Fitting an antibody to a DUF4168 domain-containing protein

How can one binder satisfy both oily helical surfaces and a polar stretch rich in glutamate? Nonpolar groups favor burial, while charged groups need partners to replace the water they lose. This site, on a DUF4168 domain-containing protein from Idiomarinaceae, poses both problems to an antibody Fv.

Target sequence: MKRTMIASLMAAMFATAPALAQQSEADQQAAAQAQMEQMANAEITDEHIEKFVVALDEIETINESFVAQLESVESQEEAQQLQIEAQREMVSAVEEAGLSVEEYNTVAYRMQSDPEIRDAVEAEREEQESDS

Starting design: VH: QVQLQQSDAELVKPGASVKISCKASGYSISLLKMHWVKQKPEQGLEWIGYILPISGKIKYNEKFKGKATLTADKSSSTAYMQLNSLTSEDSAVYFCKMGAGAYWGQGTTLTVSS VL: DIVMTQSQKFMSTSLGNRVSVTCKASQNVGNRLAWFQQKPGQSPKTLIYSASKRVSGVPDRFTGSGSGTDFTLTINNVQSEDLAEYFCQQNGSVPNTFGGGTKLEIK

Folding the sequences together gives this model.
Amino acid sequence: MKRTMIASLMAAMFATAPALAQQSEADQQAAAQAQMEQMANAEITDEHIEKFVVALDEIETINESFVAQLESVESQEEAQQLQIEAQREMVSAVEEAGLSVEEYNTVAYRMQSDPEIRDAVEAEREEQESDS
Amino acid sequence: QVQLQQSDAELVKPGASVKISCKASGYSISLLKMHWVKQKPEQGLEWIGYILPISGKIKYNEKFKGKATLTADKSSSTAYMQLNSLTSEDSAVYFCKMGAGAYWGQGTTLTVSS
Amino acid sequence: DIVMTQSQKFMSTSLGNRVSVTCKASQNVGNRLAWFQQKPGQSPKTLIYSASKRVSGVPDRFTGSGSGTDFTLTINNVQSEDLAEYFCQQNGSVPNTFGGGTKLEIK
């Protein structure tokens, strides 16, 4: 569930970044590669990880509410509206935690390949859970 | 537009199992419930259950618990229903439908015969 | 289980007429009621969901009304292609349940 939501947020952000109508397919591919390289090389601080965990906890709550609402949905249009609203709430949660969407996506992307980042996120989650 | 394509008709012996597929094209199945419905000749319709692929949540009609197993593969946009321990009472047309049912599959005829 | 009753099993009408198919739930289902049409040898087709919401592409002559326990599908200006069986279904309670159907004949 967390990885599904993280991937969905990243996919939406990646799709919008290269989606300018005037760009060729080659230009769109180059832009996506440049963005991934930027995320692969970005500096991630302890403050980024602390804020990321705050945002992630809210995103999990938003996702649980979104999934519960889907149980009563009858049409594709209703499902799409709920998805748009959930995504809007998730972006707001990221920003309220003190991260840009780009910063959030950078941490999420790096967790896939960087065990030090994964371990730091997990340790922060455990610390924040014990404080609440 | 979304279309649901079900697997071909099956002729099987009592005691066997079958797995009926329902593939969505033109839209991912993840956000809508995929329902399964049984229709016997000259009889009404019976609701078997649904799966909500994004969460994996499943609800069964109690009558079909143990008979039917519902699964979904989001990456291929395909839902499945496995029917176990088949008897002649399981001979029917089985439909998938997505959401309110703007999208129904064409039906899969199952014949259980000795 | 919520029993869905369609008291008329058969209805006969002429082209251009207005007909009403009724459906009664044994318990309150709110607006969680769908109507569908099935022609011989075909898959069902949903006409109405949430009691009164028409599926995209369904002609305006099909309307749904009612809430709670009493529901009606109204077909205005009946056309020859409306020869079919009509079923209601509640989806507010598990198990979802269907009505027994109403066969519409067109003279």

Structures and effects on binding are all computed, reflecting how a prediction model judges each interface, and none is measured. Numbering runs sequentially along each chain. Antibody residues are labelled heavy or light; all others belong to the target. Each candidate is built on and compared with the template, the best design so far.

Q: The first candidate changes heavy isoleucine 54 to tryptophan and heavy alanine 102 to aspartate. The isoleucine grazes target Phe66, Val67 and Leu70; the alanine has no lasting contact. Is predicted binding stronger or weaker?

A: Stronger, and this becomes the template. Heavy Trp54 packs against Ala12, Met13, Phe66 and Leu70 and hydrogen-bonds to Asn63, while heavy Asp102 only brushes Ser75 and Gln76. The large ring plausibly covers more nonpolar surface, though neither substitution is tested alone.

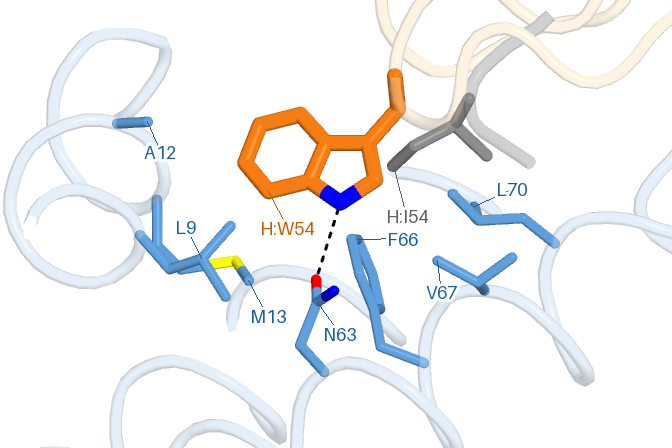
Heavy isoleucine 54 to tryptophan near target Met13, Phe66 and Leu70, with the old side chain gray, the new one orange and target residues blue. These views use one predicted model apiece and draw its polar contacts as dashes; some don't hold up in repeat predictions, and the text doesn't count them.

Q: Heavy leucine 32 rests against target Ser75 and Gln76. Would changing it to aspartate give poorer predicted binding?

A: Yes, far poorer, and no reliable pose emerges. Burying a carboxylate near an already acidic loop is probably costly.

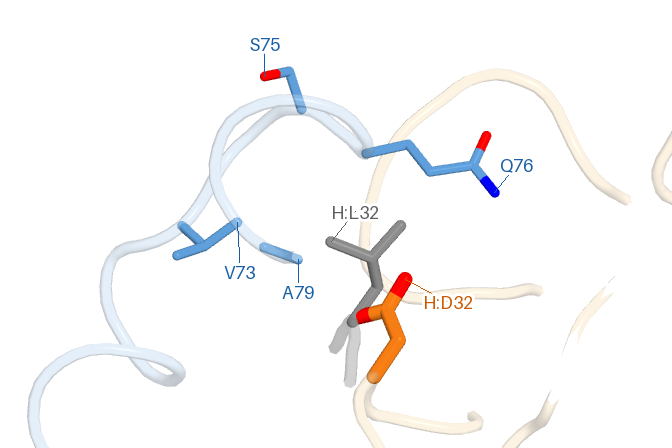
Heavy leucine 32 to aspartate beside target Ser75, Gln76 and Ala79.

Q: Next come heavy leucine 31 to methionine and heavy lysine 57 to serine. The leucine contacts target Phe66, Leu70 and Gln83; the lysine forms a salt bridge with Glu71. Would dropping this candidate mean missing a better binder?

A: No, predicted binding is about the same, so the template stays. Heavy Met31 keeps the leucine's partners, and heavy Ser57 and Tyr50 hydrogen-bond to Glu71. The substitutions may be individually neutral or may cancel.

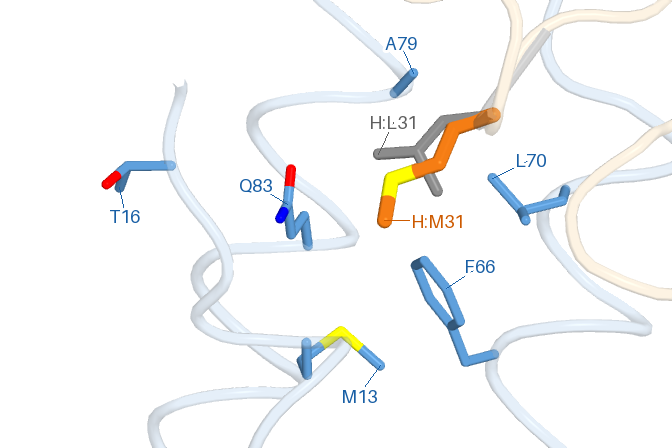
Heavy leucine 31 to methionine near target Phe66, Leu70 and Gln83.

Q: Heavy tyrosine 27 touches target Gln76, and heavy leucine 32 touches Ser75 and Gln76. Does changing tyrosine 27 to phenylalanine and leucine 32 to tyrosine strengthen or weaken modelled binding?

A: It strengthens it, and both carry forward. Heavy Phe27 makes no steady contact, but heavy Tyr32 lies against Gln76 and Ala79, and heavy Met98 now reaches Gln76. The backbone hydrogen bond to Glu74 passes from heavy Ala100 to heavy Gly101, and light Lys53 loses its salt bridge with Glu78. Repacking around Gln76 may explain the pair's gain.

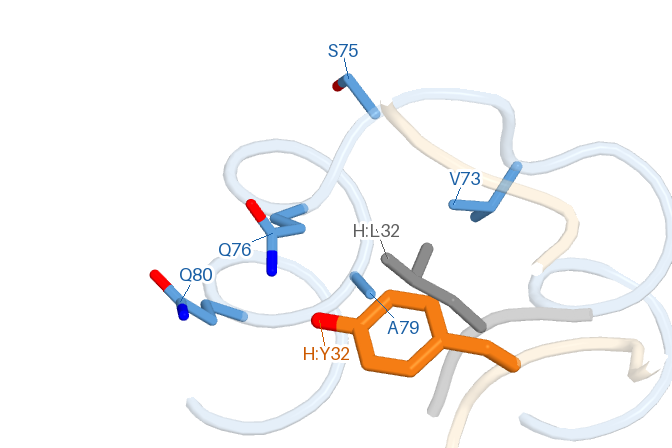
Heavy leucine 32 to tyrosine beside target Gln76 and Ala79.

Q: Heavy alanine 100 sits against target Glu74 and Ser75. Light arginine 32 hydrogen-bonds to the Ser72 backbone and forms a salt bridge with Glu74. Would changing the alanine to asparagine and the arginine to aspartate lower predicted binding?

A: Yes, sharply, leaving no trustworthy pose. An aspartate facing Glu74 likely turns attraction into repulsion, although the asparagine could also crowd the loop.

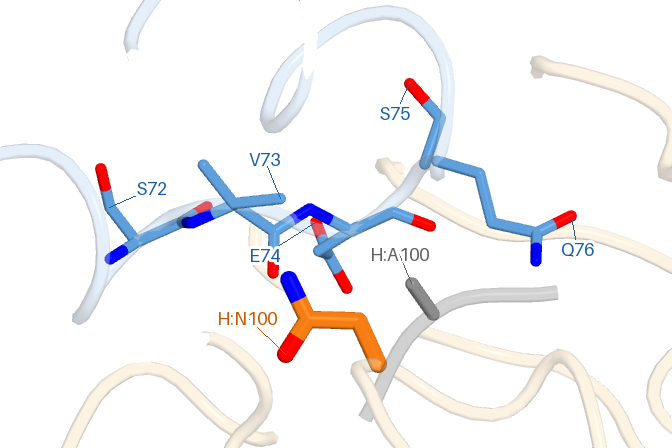
Heavy alanine 100 to asparagine, overlaid on the template's pose near target Glu74 and Ser75.

Q: Consider heavy alanine 100 to tryptophan alone, again at the contact with target Glu74 and Ser75. Would skipping it cost us a better binder?

A: No, predicted binding falls steeply, and the complex cannot be confidently placed. The backbones approach closely here, probably leaving no room for a bulky ring.

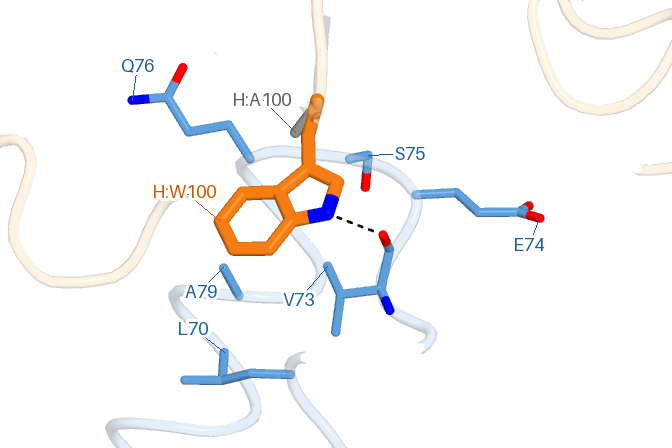
Heavy alanine 100 to tryptophan near target Val73, Glu74 and Ser75.

Q: Heavy tyrosine 32 to histidine is paired with light arginine 32 to glycine. The tyrosine covers target Gln76 and Ala79; the arginine engages Ser72 and Glu74. Is computed binding stronger or weaker?

A: Much weaker, without a dependable pose. Glycine cannot supply the salt bridge and histidine offers less packing surface, so either could be responsible.

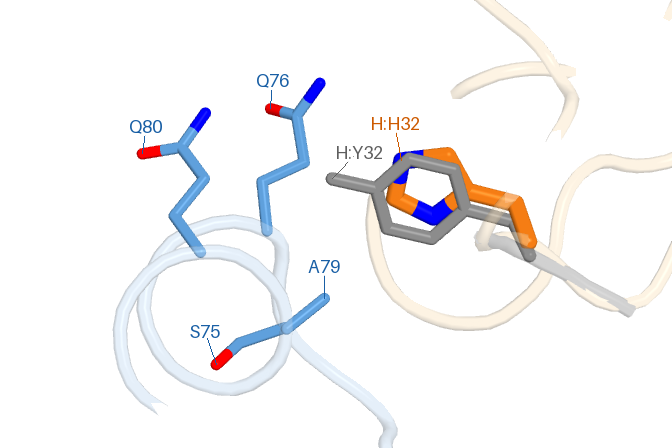
Heavy tyrosine 32 to histidine, overlaid on the template's pose near target Gln76 and Ala79.

Q: Heavy tyrosine 32 packs against target Gln76 and Ala79, and heavy tyrosine 103 hydrogen-bonds to Gln76. With tyrosine 32 to asparagine and tyrosine 103 to tryptophan, is the candidate expected to bind less well?

A: Yes, much less well, and its pose is uncertain. Losing both tyrosines may dismantle the packing around Gln76, but their separate effects are unknown.

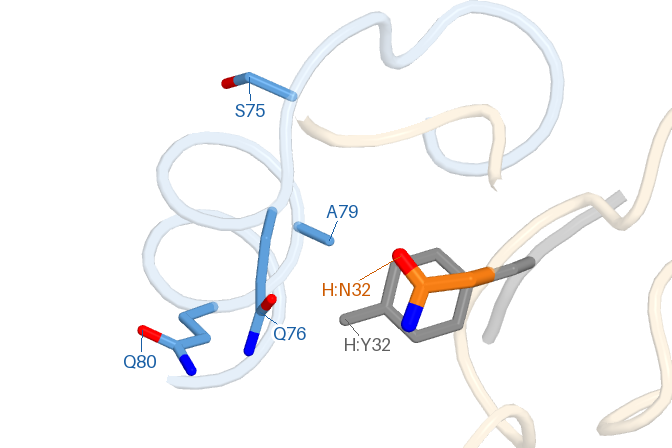
Heavy tyrosine 32 to asparagine beside target Gln76 and Ala79.

Q: Heavy lysine 57 to serine now appears alone, replacing the side chain that pairs with target Glu71. Would discarding it mean overlooking a better binder?

A: Yes, predicted binding improves, making this the template. Heavy Ser57 and Tyr50 hydrogen-bond to Glu71, and heavy Lys33 gains a salt bridge with it. The shorter side chain may let its neighbors settle around the glutamate. The earlier tie could reflect the accompanying methionine or the different template.

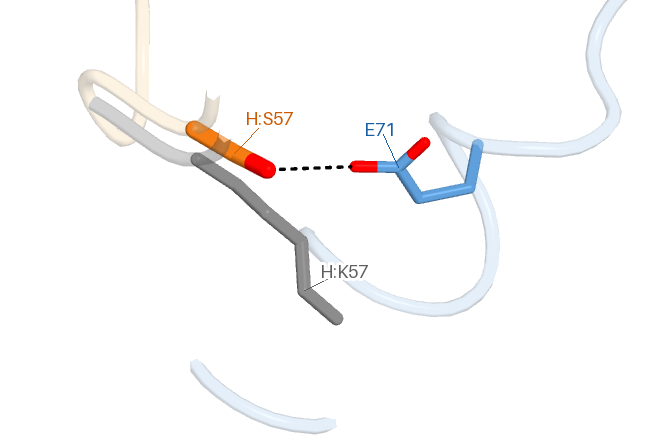
Heavy lysine 57 to serine beside target Glu71.

Q: Heavy lysine 33 holds target Glu71 by both backbone and side chain, while heavy leucine 52 contacts Leu70 and Glu71. Do lysine 33 to arginine and leucine 52 to serine make predicted binding stronger or weaker?

A: Far weaker, with no convincing pose. Arginine keeps the charge but changes the geometry, and serine gives up nonpolar packing; either might matter.

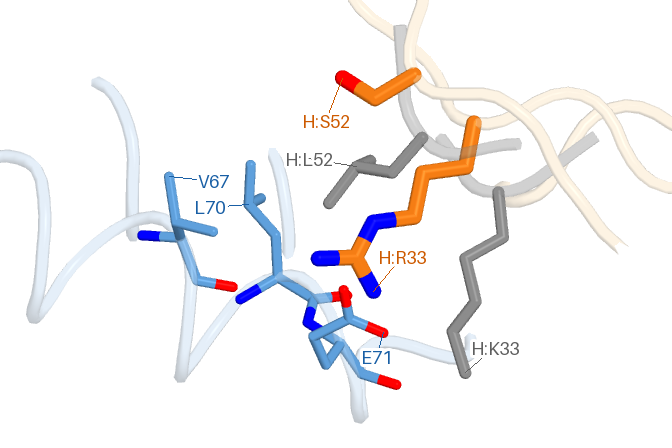
Heavy lysine 33 to arginine and leucine 52 to serine, overlaid on the template's pose near target Leu70 and Glu71.

Q: Heavy methionine 98 leans on target Gln76. Would changing it to arginine reduce modelled binding?

A: Yes, greatly, and no pose is credible. Although the target is acidic, this position faces a neutral residue, so the charge may be buried without a partner.

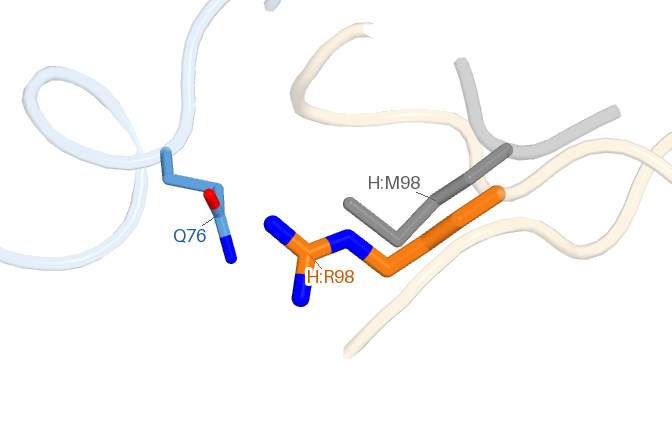
Heavy methionine 98 to arginine, overlaid on the template's pose near target Gln76.

Q: Light asparagine 91 hydrogen-bonds to target Glu74. Would passing over its change to glycine forfeit a better binder?

A: No, predicted binding is roughly equal, and the template stands. The glycine makes no persistent contact, heavy Ala100 and Gly101 lose their contacts with Glu74, and heavy Lys33 loses its salt bridge. These contacts do not explain the tie.

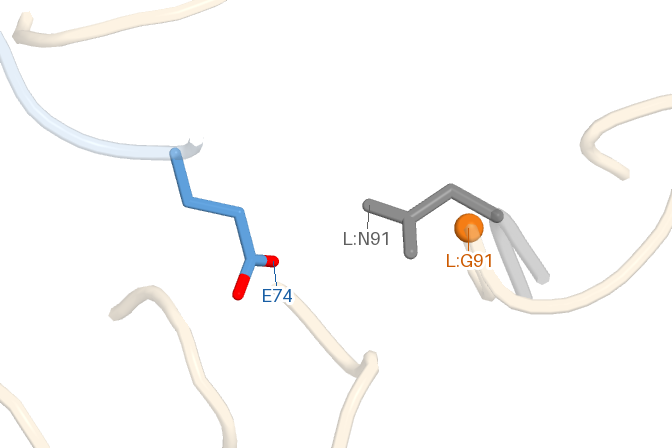
Light asparagine 91 to glycine beside target Glu74.

Q: Heavy leucine 31 meets target Phe66, Leu70 and Gln83, and heavy tyrosine 103 holds Gln76. Is computed binding stronger or weaker with leucine 31 to lysine and tyrosine 103 to glutamine?

A: Considerably weaker, with no secure pose. A charge against nonpolar residues, the lost aromatic ring, or both could account for this.

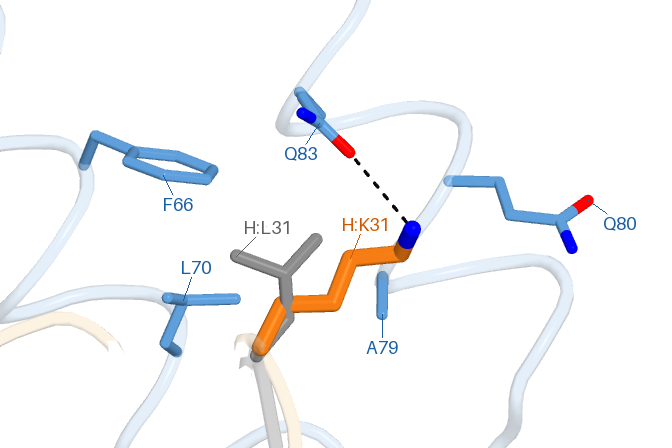
Heavy leucine 31 to lysine near target Phe66, Leu70 and Gln83.

Q: Would heavy leucine 31 to phenylalanine, at that same contact with target Phe66, Leu70 and Gln83, give poorer predicted binding?

A: Yes, far poorer. The ring keeps those partners and adds Met13, so contacts alone do not explain the loss. Its rigid shape may fit less comfortably than leucine or methionine.

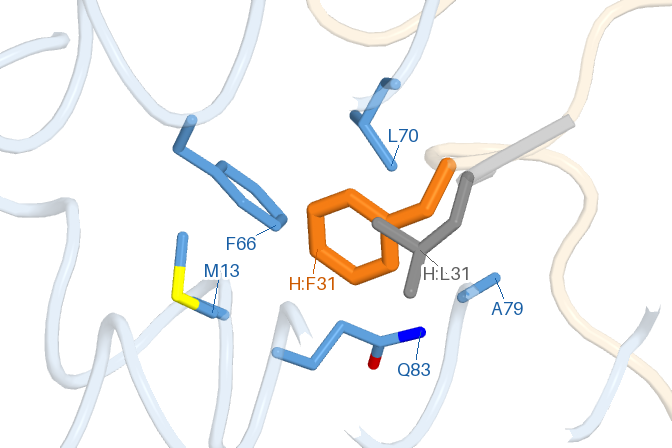
Heavy leucine 31 to phenylalanine near target Met13, Phe66 and Leu70.

The best design is the template made by heavy lysine 57 to serine, which also carries heavy Phe27, Tyr32, Trp54 and Asp102. It has a confidently modelled interface and is predicted to bind far better than the start.

Final design: VH: QVQLQQSDAELVKPGASVKISCKASGFSISLYKMHWVKQKPEQGLEWIGYILPWSGSIKYNEKFKGKATLTADKSSSTAYMQLNSLTSEDSAVYFCKMGAGDYWGQGTTLTVSS VL: DIVMTQSQKFMSTSLGNRVSVTCKASQNVGNRLAWFQQKPGQSPKTLIYSASKRVSGVPDRFTGSGSGTDFTLTINNVQSEDLAEYFCQQNGSVPNTFGGGTKLEIK

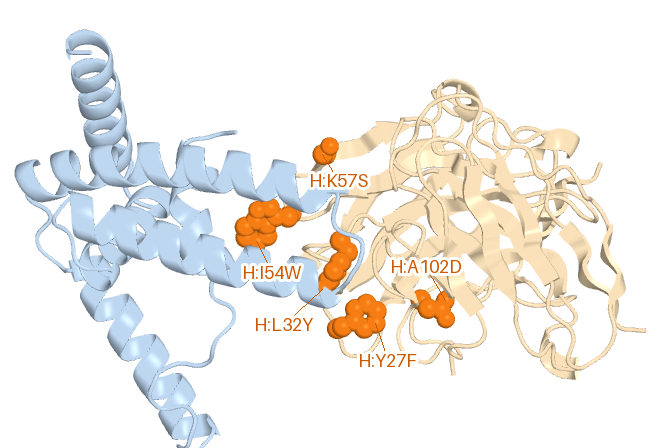
The whole final complex, with the target pale blue, the binder pale orange and side chains differing from the start as orange spheres.

For the nonpolar patch around target Met13, Phe66 and Leu70, the predictions favor a large aromatic at heavy 54, flanked by leucines at heavy 31 and 52. Around Gln76, they favor tyrosines at heavy 32 and 103 and methionine at heavy 98. Glu71 suits heavy Lys33 supported by the hydroxyls of heavy Tyr50 and Ser57. Glu74 suits light Arg32 and a close approach by small heavy Ala100 and Gly101, while light Asn91 appears dispensable. Several of these preferences rest on paired substitutions or modelled contacts alone.

The clearest things to avoid, by these predictions, are aspartate at heavy 32, arginine at heavy 98, tryptophan at heavy 100 and phenylalanine at heavy 31. Bulk and positive charge appear to help only where the target offers room or a partner.